# Substitutions in a minibinder against a DRTGG domain protein

The target is a DRTGG domain protein, possibly a single domain of it, from Bacteria candidate phyla. Its site is largely helical, with hydrophobic side chains alongside polar and charged ones.

Target sequence: MNKFTVETVKNLIPCKECYVVEPERCVSSICASDLMSEVLIIAQKDGIIVTNLLNIQTIRTAEMVEASAIVFVRGKKPTKEMVELAKKSGISIYVTDKGMFETCGMLYEKGLSMLI

Starting 86-residue minibinder: QSRLARIFGKLARFYENFVADNDDEEEKEAVFEFVMDAFKILDEELEARAKDSEDGEEYEEVADYIRKLLNANEDEFLELIEEFLQ

The two are predicted to dock like this:
């Protein structure tokens, strides 16, 4: 089905692991967006959300769409509260210093894309 | 059942469980606003897709509940959520 897991995200982009859970969980797609409305509509189960949206509602949205992981771009670090909610929700969090465009480009080159 | 209808159900269950487990009125109000915003987003998208017929049946199944939920106050909202989840 797919060849990527949560554990392998660190090999896909230069990033830091803020929190990793279920390292064998599949990662099959990417949704890159700074709009909660777009994430809700487009993000797929077992996908990665790539975003600048650094707030608690991002974590809740990721849970609703059943994302495997979130990547925060431009070095944005989640708060302790956000990390604790991600732990309860079973969602991994990565942070990269790269911007949105570069992050998406690297993921796309590795075979991840948005399913639309 | 469509992906968007499944997300609607997850939001409904999330709200019901959150309210049952929490006594903080400020936090419950914030979660209510989050869920209402999400329902508005889903309603708008489901309405748009209904014109394409693929998701039309799914929208019809939830249309009455979505409209009631969007017009409800917080007390009515929980009652409608509980009714939907039965």
């Amino acid at each position: 089905m797919n060849k990527f897991t949560v554990e392998t995200v660190k090999n896909l982009i230069p990033c830091k692991e803020c929190y990793v859970v279920e390292p064998e969980r599949c990662v099959s797609s990417i949704c890159a967006s700074d709009l909660m409305s777009e994430v809700l509509i487009i993000a797929q189960k077992d996908g990665i959300i790539v975003t600048n949206l650094l707030n608690i509602q991002t974590i809740r949205t990721a849970e609703m769409v059943e994302a495997s992981a979130i990547v925060f771009v431009r070095g944005k670090k989640p708060t302790k509260e956000m990390v604790e909610l991600a732990k309860k929700s079973g969602i991994s969090i990565y942070v990269t210093d790269k911007g949105m465009f570069e992050t998406c480009g690297m993921l796309y080159e590795k075979g991840l894309s948005m399913l639309i | 059942q469509s992906r968007l209808a499944r997300i609607f159900g997850k939001l409904a269950r999330f709200y019901e469980n959150f309210v049952a487990d929490n006594d903080d009125e400020e936090e419950k109000e914030a979660v209510f606003e989050f869920v209402m915003d999400a329902f508005k987003i889903l309603d708008e998208e489901l309405e748009a897709r209904a014109k394409d017929s693929e998701d039309g049946e799914e929208y019809e199944e939830v249309a009455d509940y979505i409209r009631k939920l969007l017009n409800a106050n917080e007390d009515e909202f929980l009652e409608l959520i509980e009714e939907f989840l039965q």

Initially, the binder's helix 1 meets target Met64, forms salt bridges with target Glu66, and hydrogen-bonds through Arg3 to the backbone of target Leu40, Ile41 and Ala43. Helix 2 lies against target Met36, Ser37, Leu40, Ile41, Gln57 and Arg60. All structures and effects here are computed from predicted interfaces, not measured.

## Round 1: p.Glu45Lys

Reversing this charge on helix 2 is predicted to weaken binding sharply. Lysine rests on target Ile41 as glutamate does, but binder Leu4 leaves that residue, and binder Arg3 loses its hydrogen bond to target Leu40.

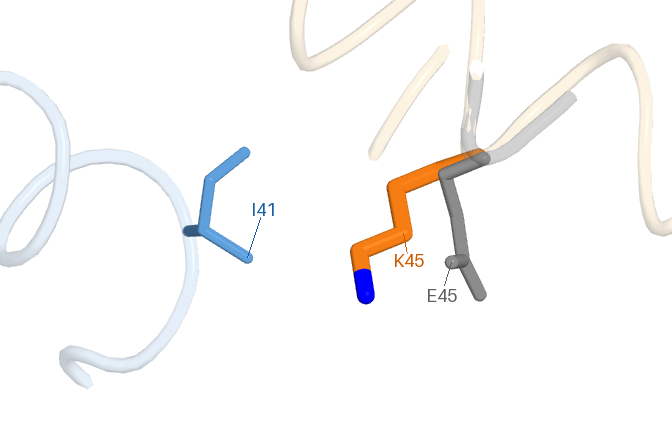
The p.Glu45Lys site, old binder overlaid on the new pose, with the old side chain gray, the new one orange and target Ile41 blue. Each close-up shows one of several predicted models, with close polar atoms joined by dashes; a bond that most other predictions lack is treated as absent in the text.

## Round 2: p.Ile41Ala

With alanine at this helix 2 position, computed binding goes up. The binder's isoleucine presses against target Ser37, Leu40 and Ile41, whereas alanine only grazes Ser37 and Ile41. Binder Ile7 now reaches target Leu40 and Val65, and binder Lys10 hydrogen-bonds to the backbone of target Met64, although some packing is lost elsewhere. A smaller side chain may let the helices settle better. This becomes the parent sequence.

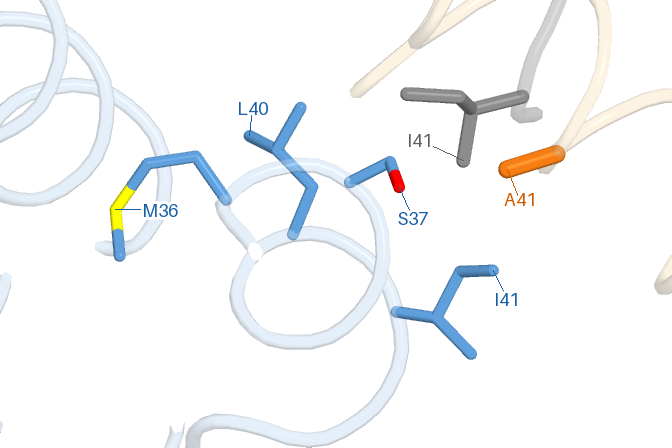
The p.Ile41Ala site with target Met36, Ser37, Leu40 and Ile41.

## Round 3: p.Phe14Trp

Enlarging this helix 1 ring sends computed binding far down. Tryptophan keeps target Met64 and hydrogen-bonds to target Glu63, but gives up target Arg60. Backbone hydrogen bonds from binder Arg3 to target Leu40 and binder Lys10 to target Met64 also disappear, suggesting that the bulk unsettles the helix.

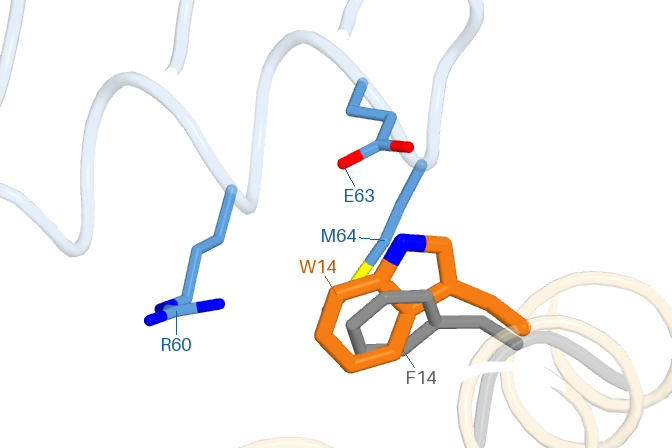
Overlay of the old binder on the p.Phe14Trp pose, with target Arg60, Glu63 and Met64.

## Round 4: p.Glu47Lys

This helix 2 substitution is predicted to weaken binding. Neither side chain keeps in touch with the target, so contacts do not explain the result.

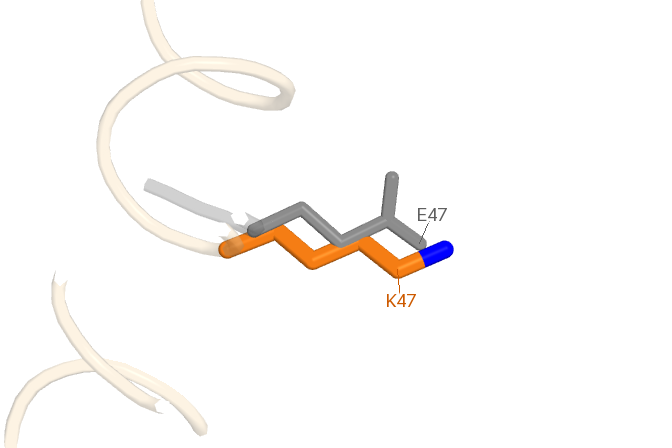
The p.Glu47Lys site, with no target residue near enough to draw.

## Round 5: p.Arg3Gln

Computed binding goes down when glutamine replaces this helix 1 arginine. Its hydrogen bonds to the target backbone give way to a faint touch on target Ile41, and the binder shifts. The shorter, neutral glutamine probably cannot reach the same carbonyl oxygens.

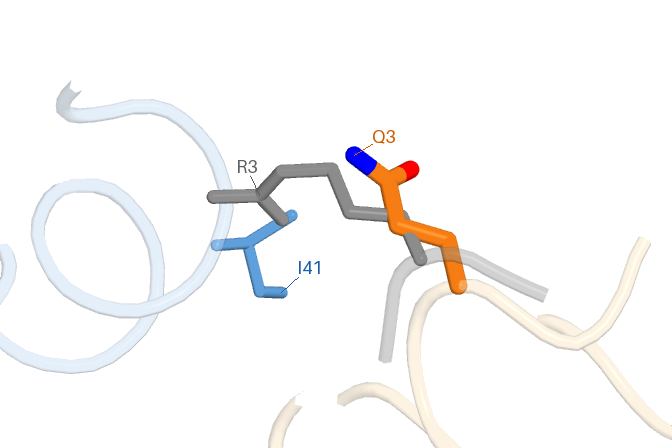
Overlay of the old binder on the p.Arg3Gln pose, with target Ile41.

## Round 6: p.Glu45Arg

Arginine here on helix 2 is predicted to weaken binding greatly. Contact with target Ile41 persists, so lost packing is no explanation. Since lysine also fares poorly, the cost may come from exchanging a negative charge for a positive one.

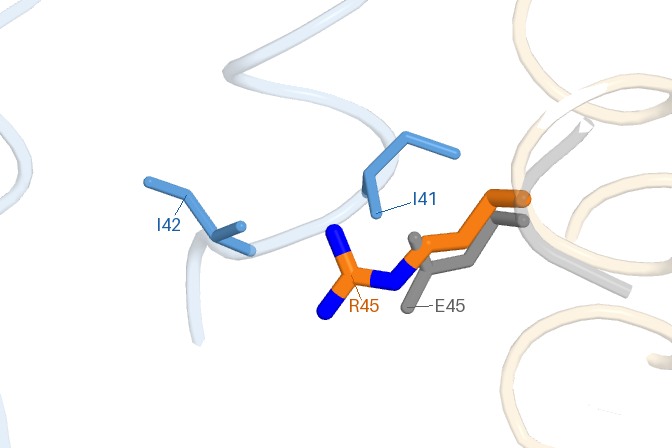
The p.Glu45Arg site beside target Ile41 and Ile42.

## Round 7: p.Leu42Phe

An aromatic ring at this helix 2 position brings computed binding down steeply. Phenylalanine engages target Ile41 more fully than leucine, but helix 1 loses contact with target Val65 and hydrogen bonds to target Leu40 and Met64. The local gain seems to cost the neighbouring helix its fit.

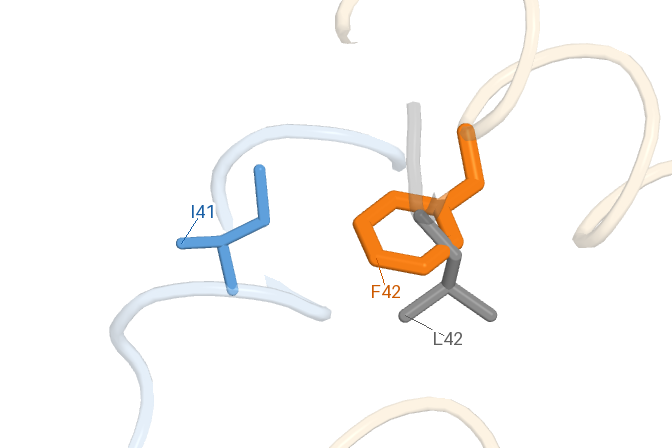
The p.Leu42Phe site beside target Ile41.

## Round 8: p.Phe18Leu

Leucine at this helix 1 position is predicted to weaken binding substantially. Phenylalanine only brushes target Arg60, and leucine makes no lasting contact. So small a difference hardly explains the drop; perhaps the ring supports the binder's own fold.

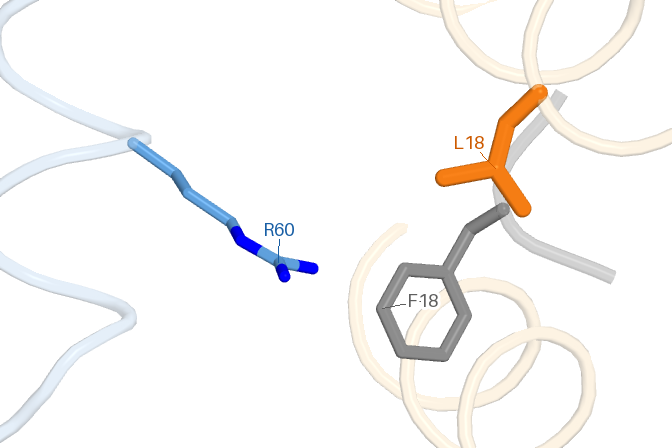
The p.Phe18Leu site with target Arg60.

## Round 9: p.Asp37Ala

Without this helix 2 carboxylate, computed binding goes down. A light touch on target Ser37 vanishes, the binder moves, and its Arg3 loses hydrogen bonds to target Leu40 and Ala43. Aspartate may help position the binder despite its marginal contact.

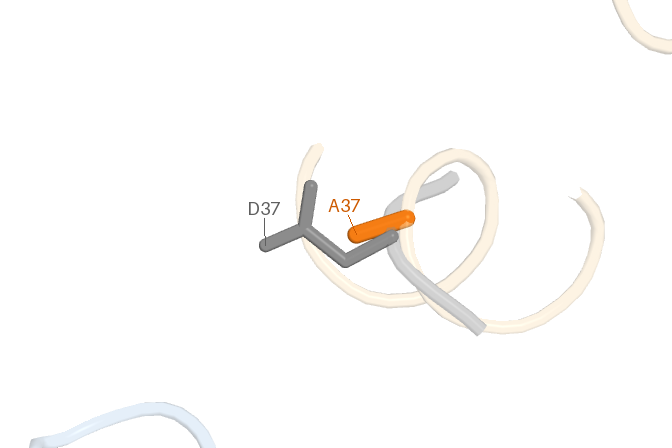
Overlay of the old binder on the p.Asp37Ala pose, with no target residue near enough to draw.

## Round 10: p.Ala41Tyr

Tyrosine in place of this helix 2 alanine is predicted to weaken binding markedly. It lies against target Ser37, Glu38 and Ile41, making more contact than alanine. Since alanine also outperforms isoleucine, the space probably suits a small residue.

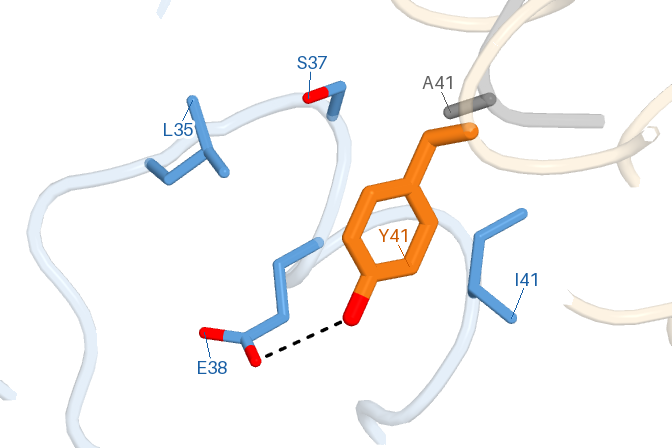
The p.Ala41Tyr site with target Leu35, Ser37, Glu38 and Ile41.

## Round 11: p.Ile7Arg

Computed binding goes far down with arginine at this helix 1 position. It retains target Val65 but trades hydrophobic contact with target Leu40 for hydrogen bonds to the backbone of target Leu40 and Ala43. Binder Arg3 and Leu11 both lose hold of Leu40. The neighbouring arginines may compete for the same backbone.

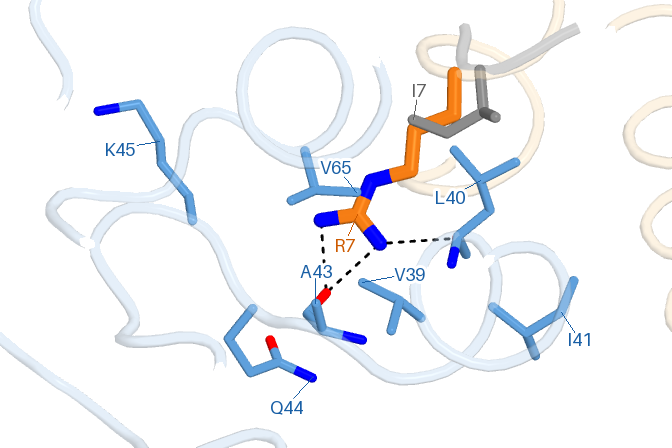
The p.Ile7Arg site among target residues including Leu40, Ala43 and Val65.

## Round 12: p.Phe34Trp

A larger ring at this helix 2 position is predicted to strengthen binding. In the parent sequence, phenylalanine rests on target Gln57; tryptophan also covers target Arg60 and Met64 and hydrogen-bonds to target Thr61. Its broad indole, with an NH donor that phenylalanine lacks, plausibly suits this partly polar patch. Meanwhile, binder Arg3 switches backbone partners from target Leu40 and Ile41 to Val65, and binder Lys10 adds target Glu63. The parent sequence now carries p.Ile41Ala + p.Phe34Trp.

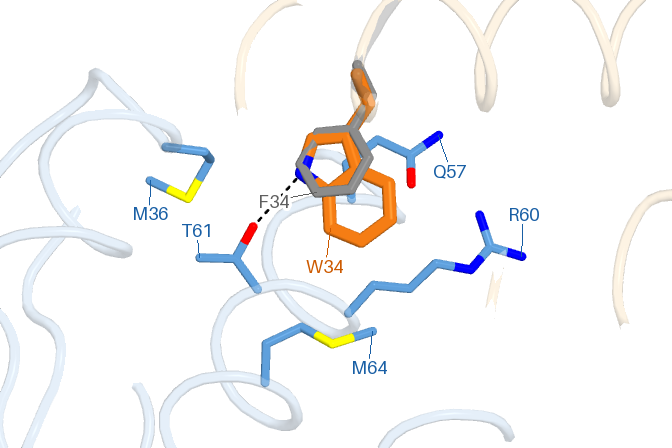
The p.Phe34Trp site with target Met36, Gln57, Arg60, Thr61 and Met64.

## Round 13: p.Ala41Tyr

On the new parent sequence, this substitution drives computed binding sharply down. Alanine already sits against target Ser37 and Ile41. Tyrosine adds target Glu38, but helix 1 loses its hydrogen bonds to target Val65 and Glu63, consistent with bulk disturbing the fit.

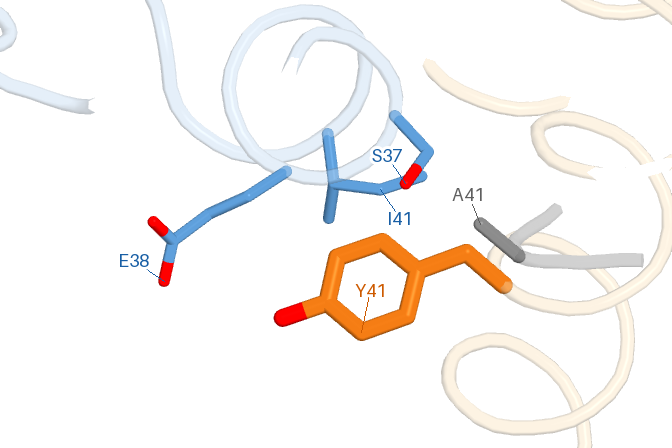
The p.Ala41Tyr site with target Ser37, Glu38 and Ile41.

## Round 14: p.Ala30Gly

Removing this methyl group from helix 2 is predicted to weaken binding considerably. Both residues merely skim target Gln57, but binder Arg3 leaves target Lys45 and Val65 for its earlier backbone partners. Glycine's flexibility may loosen the helix.

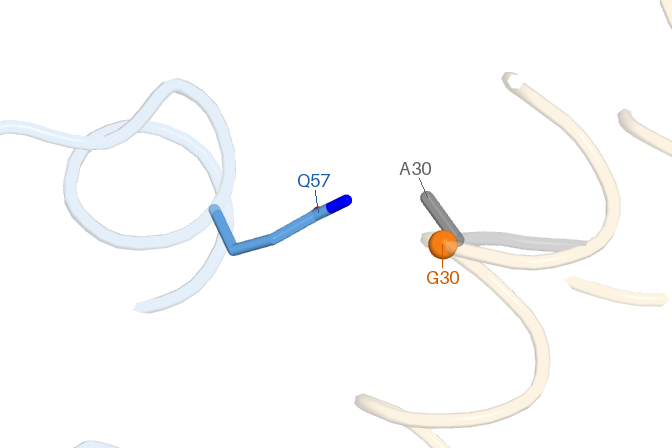
The p.Ala30Gly site beside target Gln57.

## Round 15: p.Phe18Glu

With glutamate here on helix 1, computed binding goes down heavily. No salt bridge replaces the ring's glancing contact with target Arg60, and binder Lys10 loses its hydrogen bond to target Glu63. As with leucine, the binder may miss the ring's structural support.

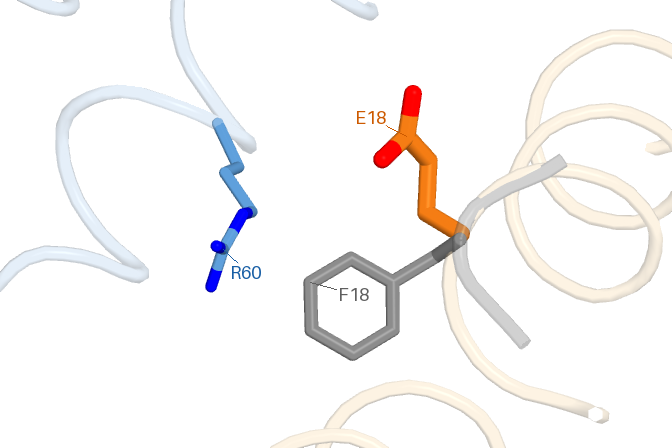
The p.Phe18Glu site with target Arg60.

## Round 16: p.Val31Phe

This helix 2 substitution is predicted to weaken binding severely. Valine lightly touches target Gln57 and Arg60, while the phenylalanine variant cannot be placed reliably on the target. Crowding is possible, but the new contacts are uncertain.

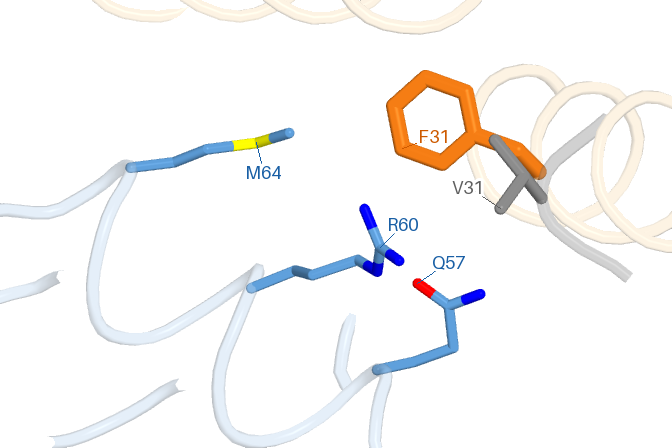
The p.Val31Phe site with target Gln57, Arg60 and Met64.

## The resulting design: p.Phe34Trp + p.Ile41Ala

The best design comes from round 12. Its computed binding is far stronger than the starting design's, and its interface is modelled with confidence.

Final sequence: QSRLARIFGKLARFYENFVADNDDEEEKEAVFEWVMDAFKALDEELEARAKDSEDGEEYEEVADYIRKLLNANEDEFLELIEEFLQ

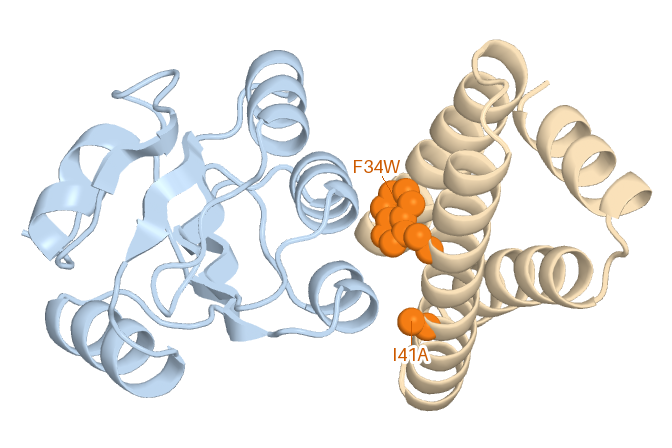
The whole final complex, target pale blue and binder pale orange, with p.Phe34Trp + p.Ile41Ala as orange spheres.

## What this target wants from a binder

On binder helix 2, the predictions favor tryptophan at position 34, spanning target Gln57, Arg60 and Met64 and hydrogen-bonding to Thr61. They prefer a small alanine at binder position 41, facing target Ser37 and Ile41, with binder Leu42 and Glu45 also meeting that isoleucine.

On helix 1, they favor Arg3 and Lys10 as long hydrogen-bond donors to the target backbone. Hydrophobic contact comes from binder Leu4 on target Ile41, and from binder Leu11 and Phe14 on target Met64.

Within the binder, the predictions argue against larger aromatic side chains at positions 14, 31, 41 and 42, positive charge at 7, 45 and 47, and glycine at 30. They also favor keeping Phe18 and Asp37, even though these scarcely reach the target.